# Mutations in a minibinder against an ImmA/IrrE family metallo-endopeptidase

The chosen site on the ImmA/IrrE family metallo-endopeptidase of Streptococcus hyointestinalis posed a problem of mixed chemistry. Its strands and loops placed leucine and phenylalanine side chains beside charges of both signs, so a binder had to cover nonpolar surface without leaving buried polar groups unpaired. All structures and changes in binding described here were predicted by computation, and none was measured.

Target sequence: MRKLKELSEEIKKLGITILYTDLPKSKGRHLDEDNLKVIFLDKSMDELTTINVLLHEFEHFKKEHRFNALASANYYYKLEAEAEKGRISYDIKHYTSSTPKEYWNTHQFLKHFNIDSRFEGYVDEEFKKLK

Starting 94-residue minibinder: SLQEEFIEVLRNMARDPRRAIERLKELEERNKDDPMRQEAIEIAIGLLKDVLRDPDDKDRVKLLQIIVITLLALVGGIPPAIKEELYEIVRNAN

Each trial mutated the binder and was compared with the parent, meaning the best design up to that point.

## Helices 3 and 4 across the target's strands

Trial 1 introduced K62A in helix 4, where the lysine had lain against target T17 and hydrogen-bonded to it. The mutation was computed to be unfavorable, and the variant could not be placed reliably on the target. Alanine has neither the reach nor the amino group of lysine, so it probably gave up a contact that helped hold the starting arrangement.

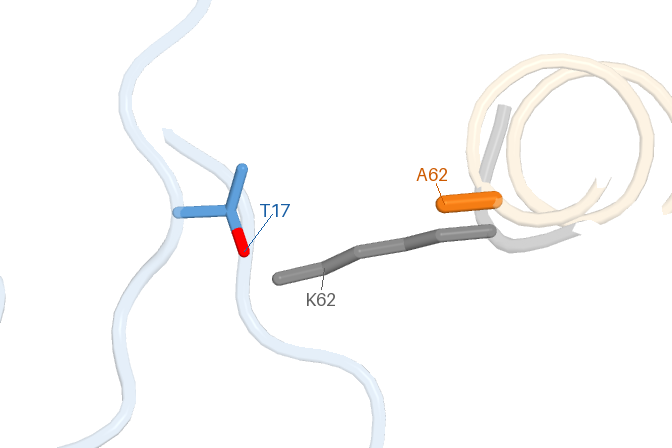
K62A near target T17, with the old side chain in gray, the new one in orange and the target in blue. Dashes in these pictures mark polar contacts in a single prediction; a bond that most other predictions lack is treated as absent in the text.

Trial 2 combined G46S with I69M. G46, in helix 3, had grazed target T21, while I69, in helix 4, had rested on target L31, E33 and L36. Together they were computed to be neutral, and the parent was retained. S46 formed a hydrogen bond to target T21, and M69 kept the isoleucine's partners while also reaching target V38. Added contacts thus brought no net gain, perhaps because ordering a flexible methionine and stripping water from a hydroxyl both carry costs.

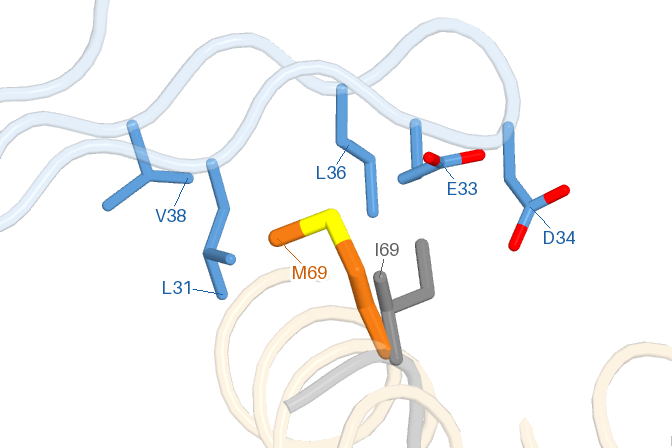
I69M with target L31, E33, D34, L36 and V38.

In trial 3, L47P replaced a helix 3 leucine that had packed against target L19. This was computed to be strongly unfavorable, and no dependable binding arrangement emerged. Proline lacks the backbone NH needed within a helix, so it may have distorted helix 3 as well as removing a leucine-to-leucine contact.

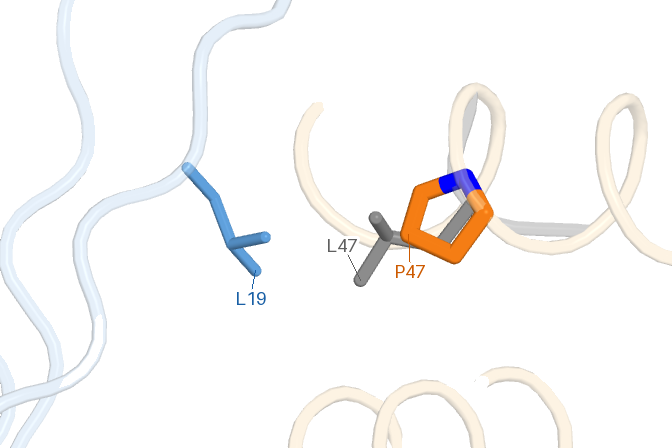
L47P beside target L19, with the variant overlaid on the parent's pose.

Trial 4 paired E42D with T70V. E42, in helix 3, had leaned on target P24, and T70, in helix 4, had only brushed target L31 and F40. Predicted binding was essentially unchanged, so neither mutation was kept. D42 still met target P24, and V70 remained at the fringe of the same nonpolar patch. Preserving the charge at one position and the shape at the other apparently disturbed little.

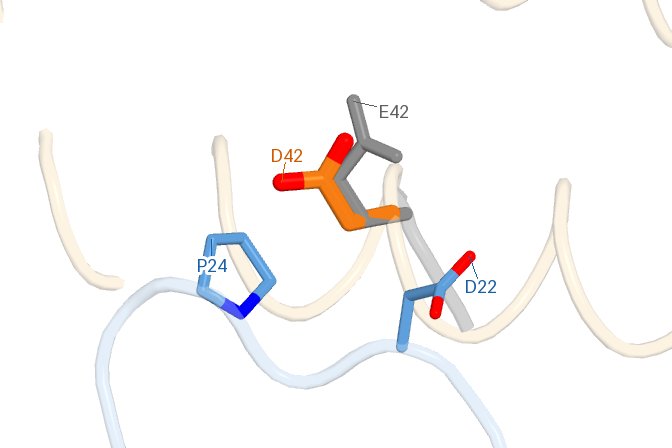
E42D with target D22 and P24.

## Helix 3 and the loop around target K25

Trial 5 made Q38M and I43T. The glutamine had scarcely reached target K25, whereas the isoleucine had sat against target L23 and F40. The pair was computed to be highly unfavorable and left the binder's position uncertain. A hydroxyl facing those nonpolar side chains was a plausible cause, although the two mutations were not separated.

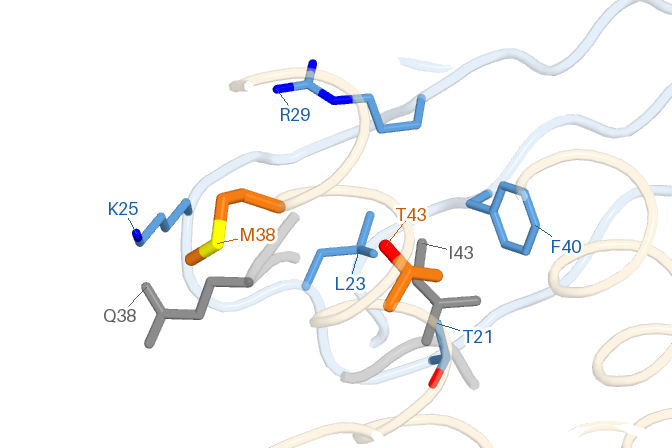
I43T and Q38M with target T21, L23, K25, R29 and F40.

Trial 6 tested M36N, at a helix 3 methionine that had made only marginal contact with target R29. The mutation was computed to be favorable, and the variant became the parent. N36 lay against target K25 and hydrogen-bonded to it, while binder I69 lost its contact with target L36. A short polar amide probably suited these basic surroundings better than a largely unengaged nonpolar side chain.

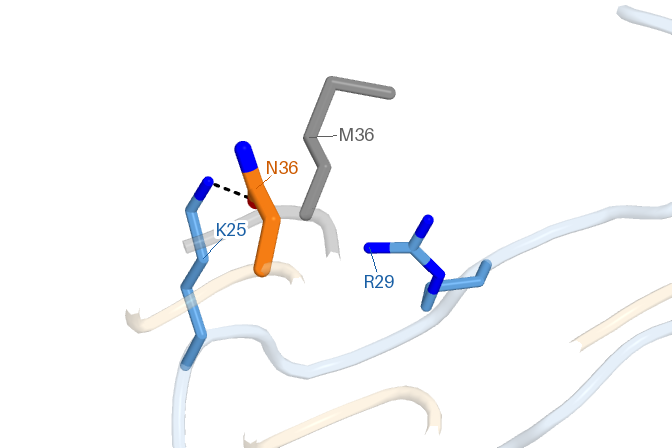
M36N with target K25 and R29.

Trial 7 combined E39R and E42Q. E39 had packed along target L23, P24, K25 and R29, hydrogen-bonded to the backbone of K25 and S26 and to the S26 side chain, and formed a salt bridge with R29. Binder E42 had touched target P24. The result was computed to be severely unfavorable, with no trustworthy model of the complex. Removing both carboxylates and adding a positive charge near target K25 and R29 probably replaced attraction with repulsion, but the share of each mutation was unknown.

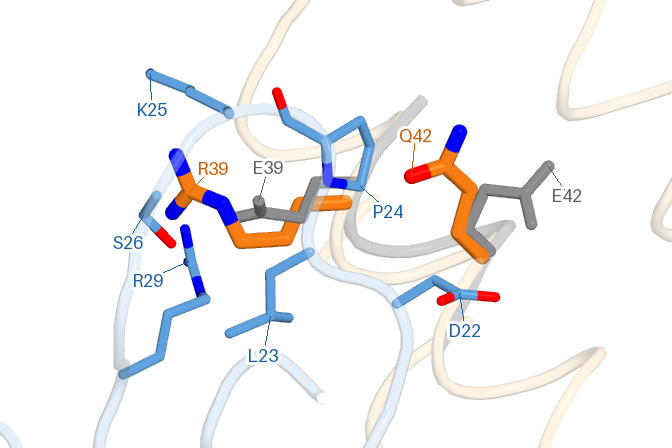
E39R and E42Q, overlaid on the parent's pose, with target D22, L23, P24, K25, S26 and R29.

## The adjoining faces of helices 3 and 4

In trial 8, A73S altered a helix 4 alanine that had no consistent partner on the target. It was computed to be neutral and was not retained. The serine was equally unengaged, which probably explained the result. Elsewhere, binder Q38 hydrogen-bonded to target K25, binder I69 regained target L36, and binder K83 formed a salt bridge with target E33, all without net benefit.

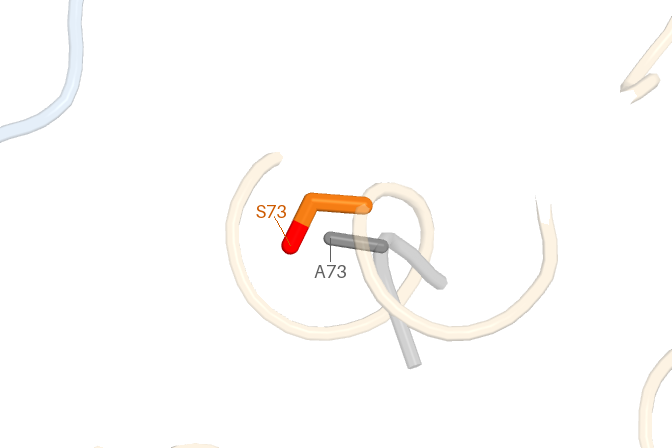
A73S, with no target residue near enough to be drawn.

Trial 9 joined I43V to L74V. I43 had packed against target L23 and F40, while L74, in helix 4, had made no lasting contact. The computed effect was negligible, and the parent stayed. V43 held target F40 but no longer reached L23, V74 remained unengaged, and binder Q38 gained a hydrogen bond to target K25. Because valine and threonine are similar in shape, the contrast with trial 5 suggested that position 43 tolerated shortening better than polarity, though both trials carried a second mutation.

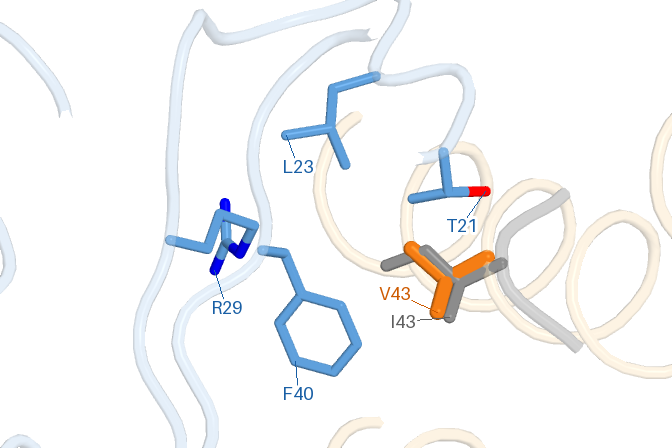
I43V with target T21, L23, R29 and F40.

Trial 10 introduced E39G and I69T. E39 had held the target's L23 to S26 loop and paired with target R29, and I69 had rested on target L31 and E33. This combination was computed to be strongly favorable and became the parent.

The binder shifted on the target. G39 only skimmed target S26 and R29, while T69 contacted target L31, E33, D34 and L36. Binder P35 reached target Y76, and binder N36 gained a backbone hydrogen bond to target R29 and packing against target F67. Binder K62 lost its hydrogen bond to target T17, and binder I66 left target V38. In the new pose, binder E42 made the loop hydrogen bonds formerly supplied by E39. Removing a side chain may have let helix 3 settle differently while another glutamate took over, but neither mutation was tested alone.

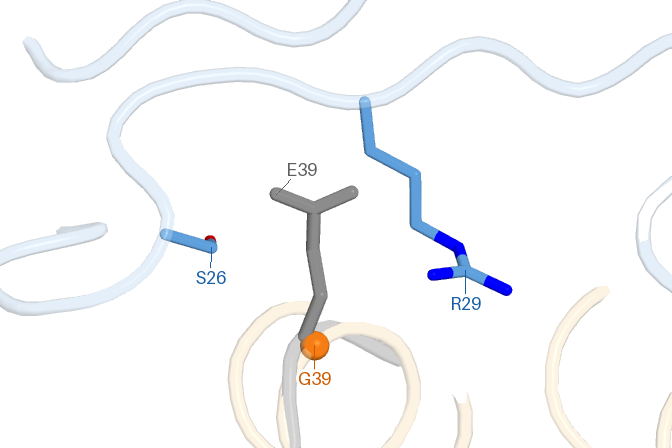
E39G with target S26 and R29, the old binder overlaid on the new pose.

## The loop, strands and aromatic edge in the shifted pose

Trial 11 paired E42Q with A73I. E42 had packed along target L23, P24 and K25 and hydrogen-bonded to the K25 and S26 backbone and the S26 side chain. Binder A73 had touched target E33. The variant was computed to be very unfavorable. Q42 lost those hydrogen bonds and only grazed the loop, while I73 contacted target E33 and F67. Binder P35 and N36 both left target Y76, and N36 also left F67. New contacts, including a restored bond from binder K62 to target T17, did not compensate. A neutral amide may have held the loop poorly, or the bulkier isoleucine may have displaced the binder.

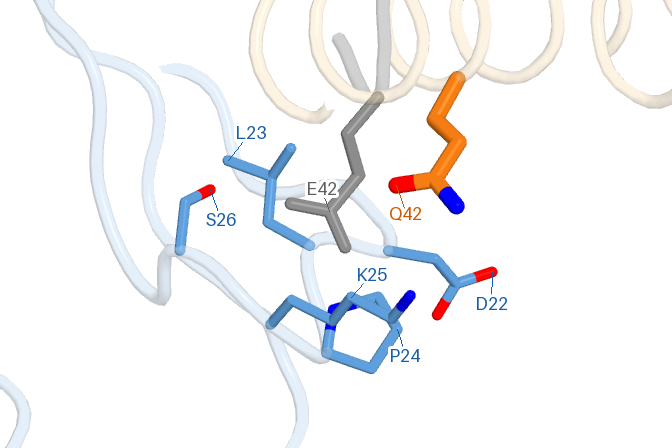
E42Q with target D22, L23, P24, K25 and S26.

Trial 12 made the single mutation I43K, where the isoleucine had been seated against target L23, R29 and F40. It too was computed to be strongly unfavorable. The lysine kept those neighbors and added a hydrogen bond to target S26. Binder L47 gained contact with target F40, while binder Q38 lost target K25. Placing a positive charge in a largely nonpolar pocket beside an arginine probably cost more than the hydrogen bond returned, consistent with the threonine and valine variants.

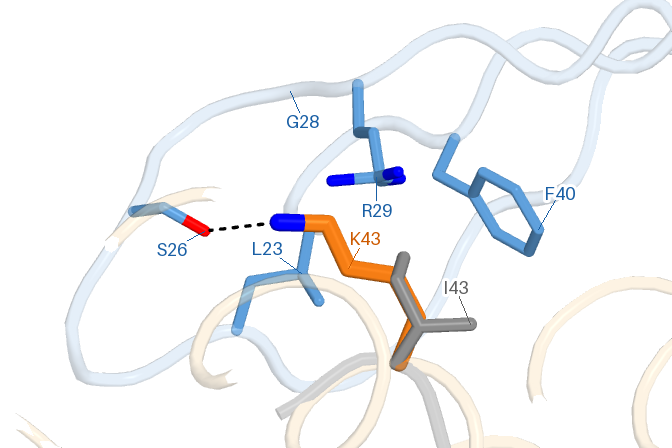
I43K with target L23, S26, G28, R29 and F40.

Trial 13 combined N36S and T70F. N36 had hydrogen-bonded to target R29, including through the backbone, and packed against target F67 and Y76. Binder T70 had lain just within reach of target L31 and F40. The computed effect was unfavorable. S36 preserved the bonds to target R29 and the contact with Y76 but lost F67, while F70 pressed against target R29 and L31. Binder L47 left target L19, binder T69 left target L31, and binder Y87 lost its hydrogen bond to target D34. These scattered losses suggested that the phenyl ring wedged the surfaces apart, although the shorter serine could also have contributed.

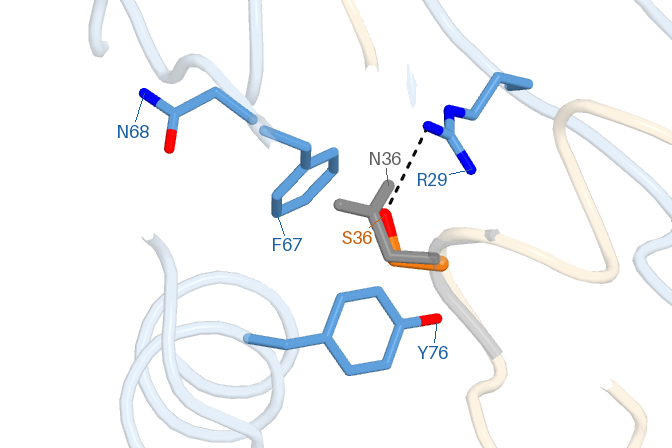
N36S with target R29, F67, N68 and Y76.

## Helix 4 beside target E33 and D34

Trial 14 revisited A73S, now that the alanine lay against target E33. The mutation was again computed to be neutral and was not kept. S73 maintained that contact and made a backbone-to-backbone hydrogen bond with target A69. That bond did not involve the new hydroxyl, and either small side chain appeared to fit.

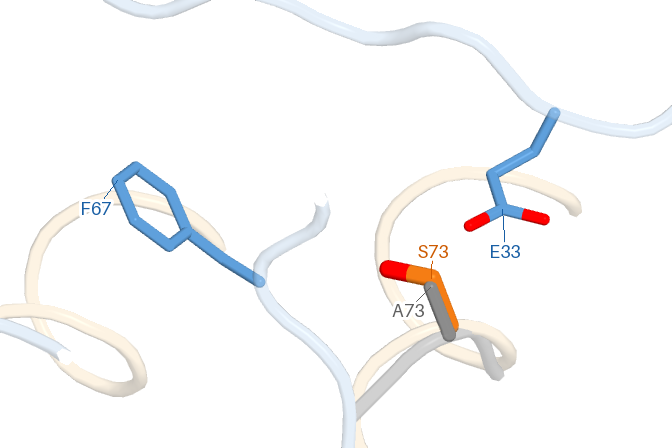
A73S with target E33 and F67.

In trial 15, T69S removed a methyl group from a threonine that had contacted target L31, E33, D34 and L36. Predicted binding stayed about level, leaving the parent in place. S69 touched only target D34, to which it hydrogen-bonded. Binder I66 picked up target L36, and binder L47 lost target L19. The polar gain may have roughly offset the lost packing.

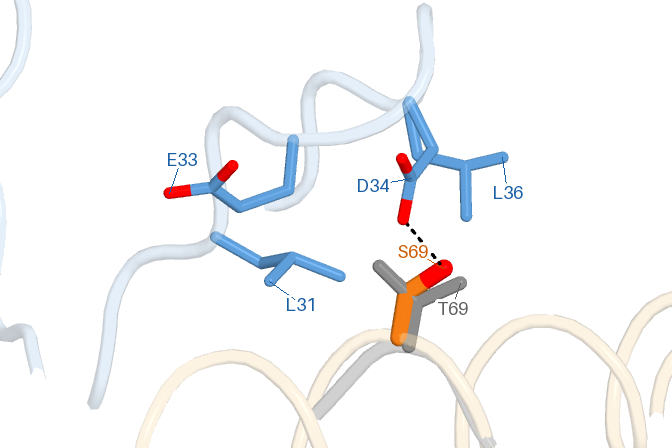
T69S with target L31, E33, D34 and L36.

## The flanks of helix 3

Trial 16 tested Q38A, shortening a glutamine that had lain against target K25. This was computed to make little difference and was not adopted. A38 had no persistent partner, and binder E42 lost its packing on target P24. The glutamine's contact was therefore probably dispensable.

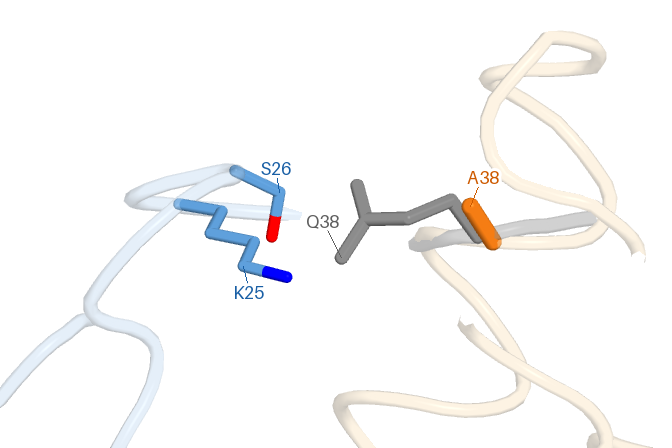
Q38A with target K25 and S26.

Trial 17 introduced R53H. The arginine had formed a salt bridge with target D22 but had also sat near the positive charge of target K43. The mutation was computed to be neutral, so the parent stood. H53 made no sustained contact, and the loss of an attraction may have been balanced by relief of a repulsion.

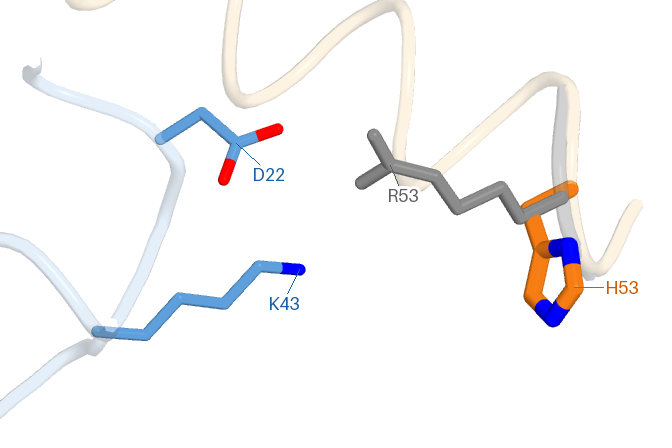
R53H with target D22 and K43.

## What the predictions favored at this site

The best design was the variant from trial 10, carrying M36N, E39G and I69T. Its modelled interface was confident, and its predicted binding was far better than that of the starting design.

Final sequence: SLQEEFIEVLRNMARDPRRAIERLKELEERNKDDPNRQGAIEIAIGLLKDVLRDPDDKDRVKLLQIIVTTLLALVGGIPPAIKEELYEIVRNAN

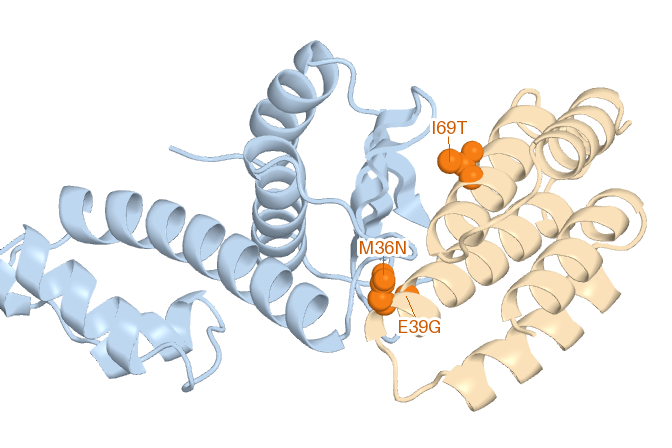
The final complex, with the target in pale blue, the binder in pale orange and the side chains that differ from the start as orange spheres.

The predictions favored a nonpolar center, with binder I43 against target L23 and F40, L47 against target L19, and I66 against target F40. Beside it they favored a carboxylate for the target's K25 and S26 loop, supplied by E42 once position 39 was glycine. Asparagine at binder position 36 bonded to target R29 and, together with P35, met the aromatic edge formed by target F67, Y76 and Y77.

Threonine or serine suited binder position 69, and alanine or serine suited position 73. Binder D50 paired with target T21 and K43, and binder K83 and Y87 with target D34, although these positions were never mutated. Binder Q38 and R53 appeared replaceable.

The clearest features to avoid were a positive charge at binder position 43 and proline at position 47. Paired mutations also cautioned against threonine at 43, arginine at 39, glutamine at 42 and bulky residues at 70 or 73. Shortening K62 was unfavorable in the starting pose, though its bond to target T17 was absent from the shifted one.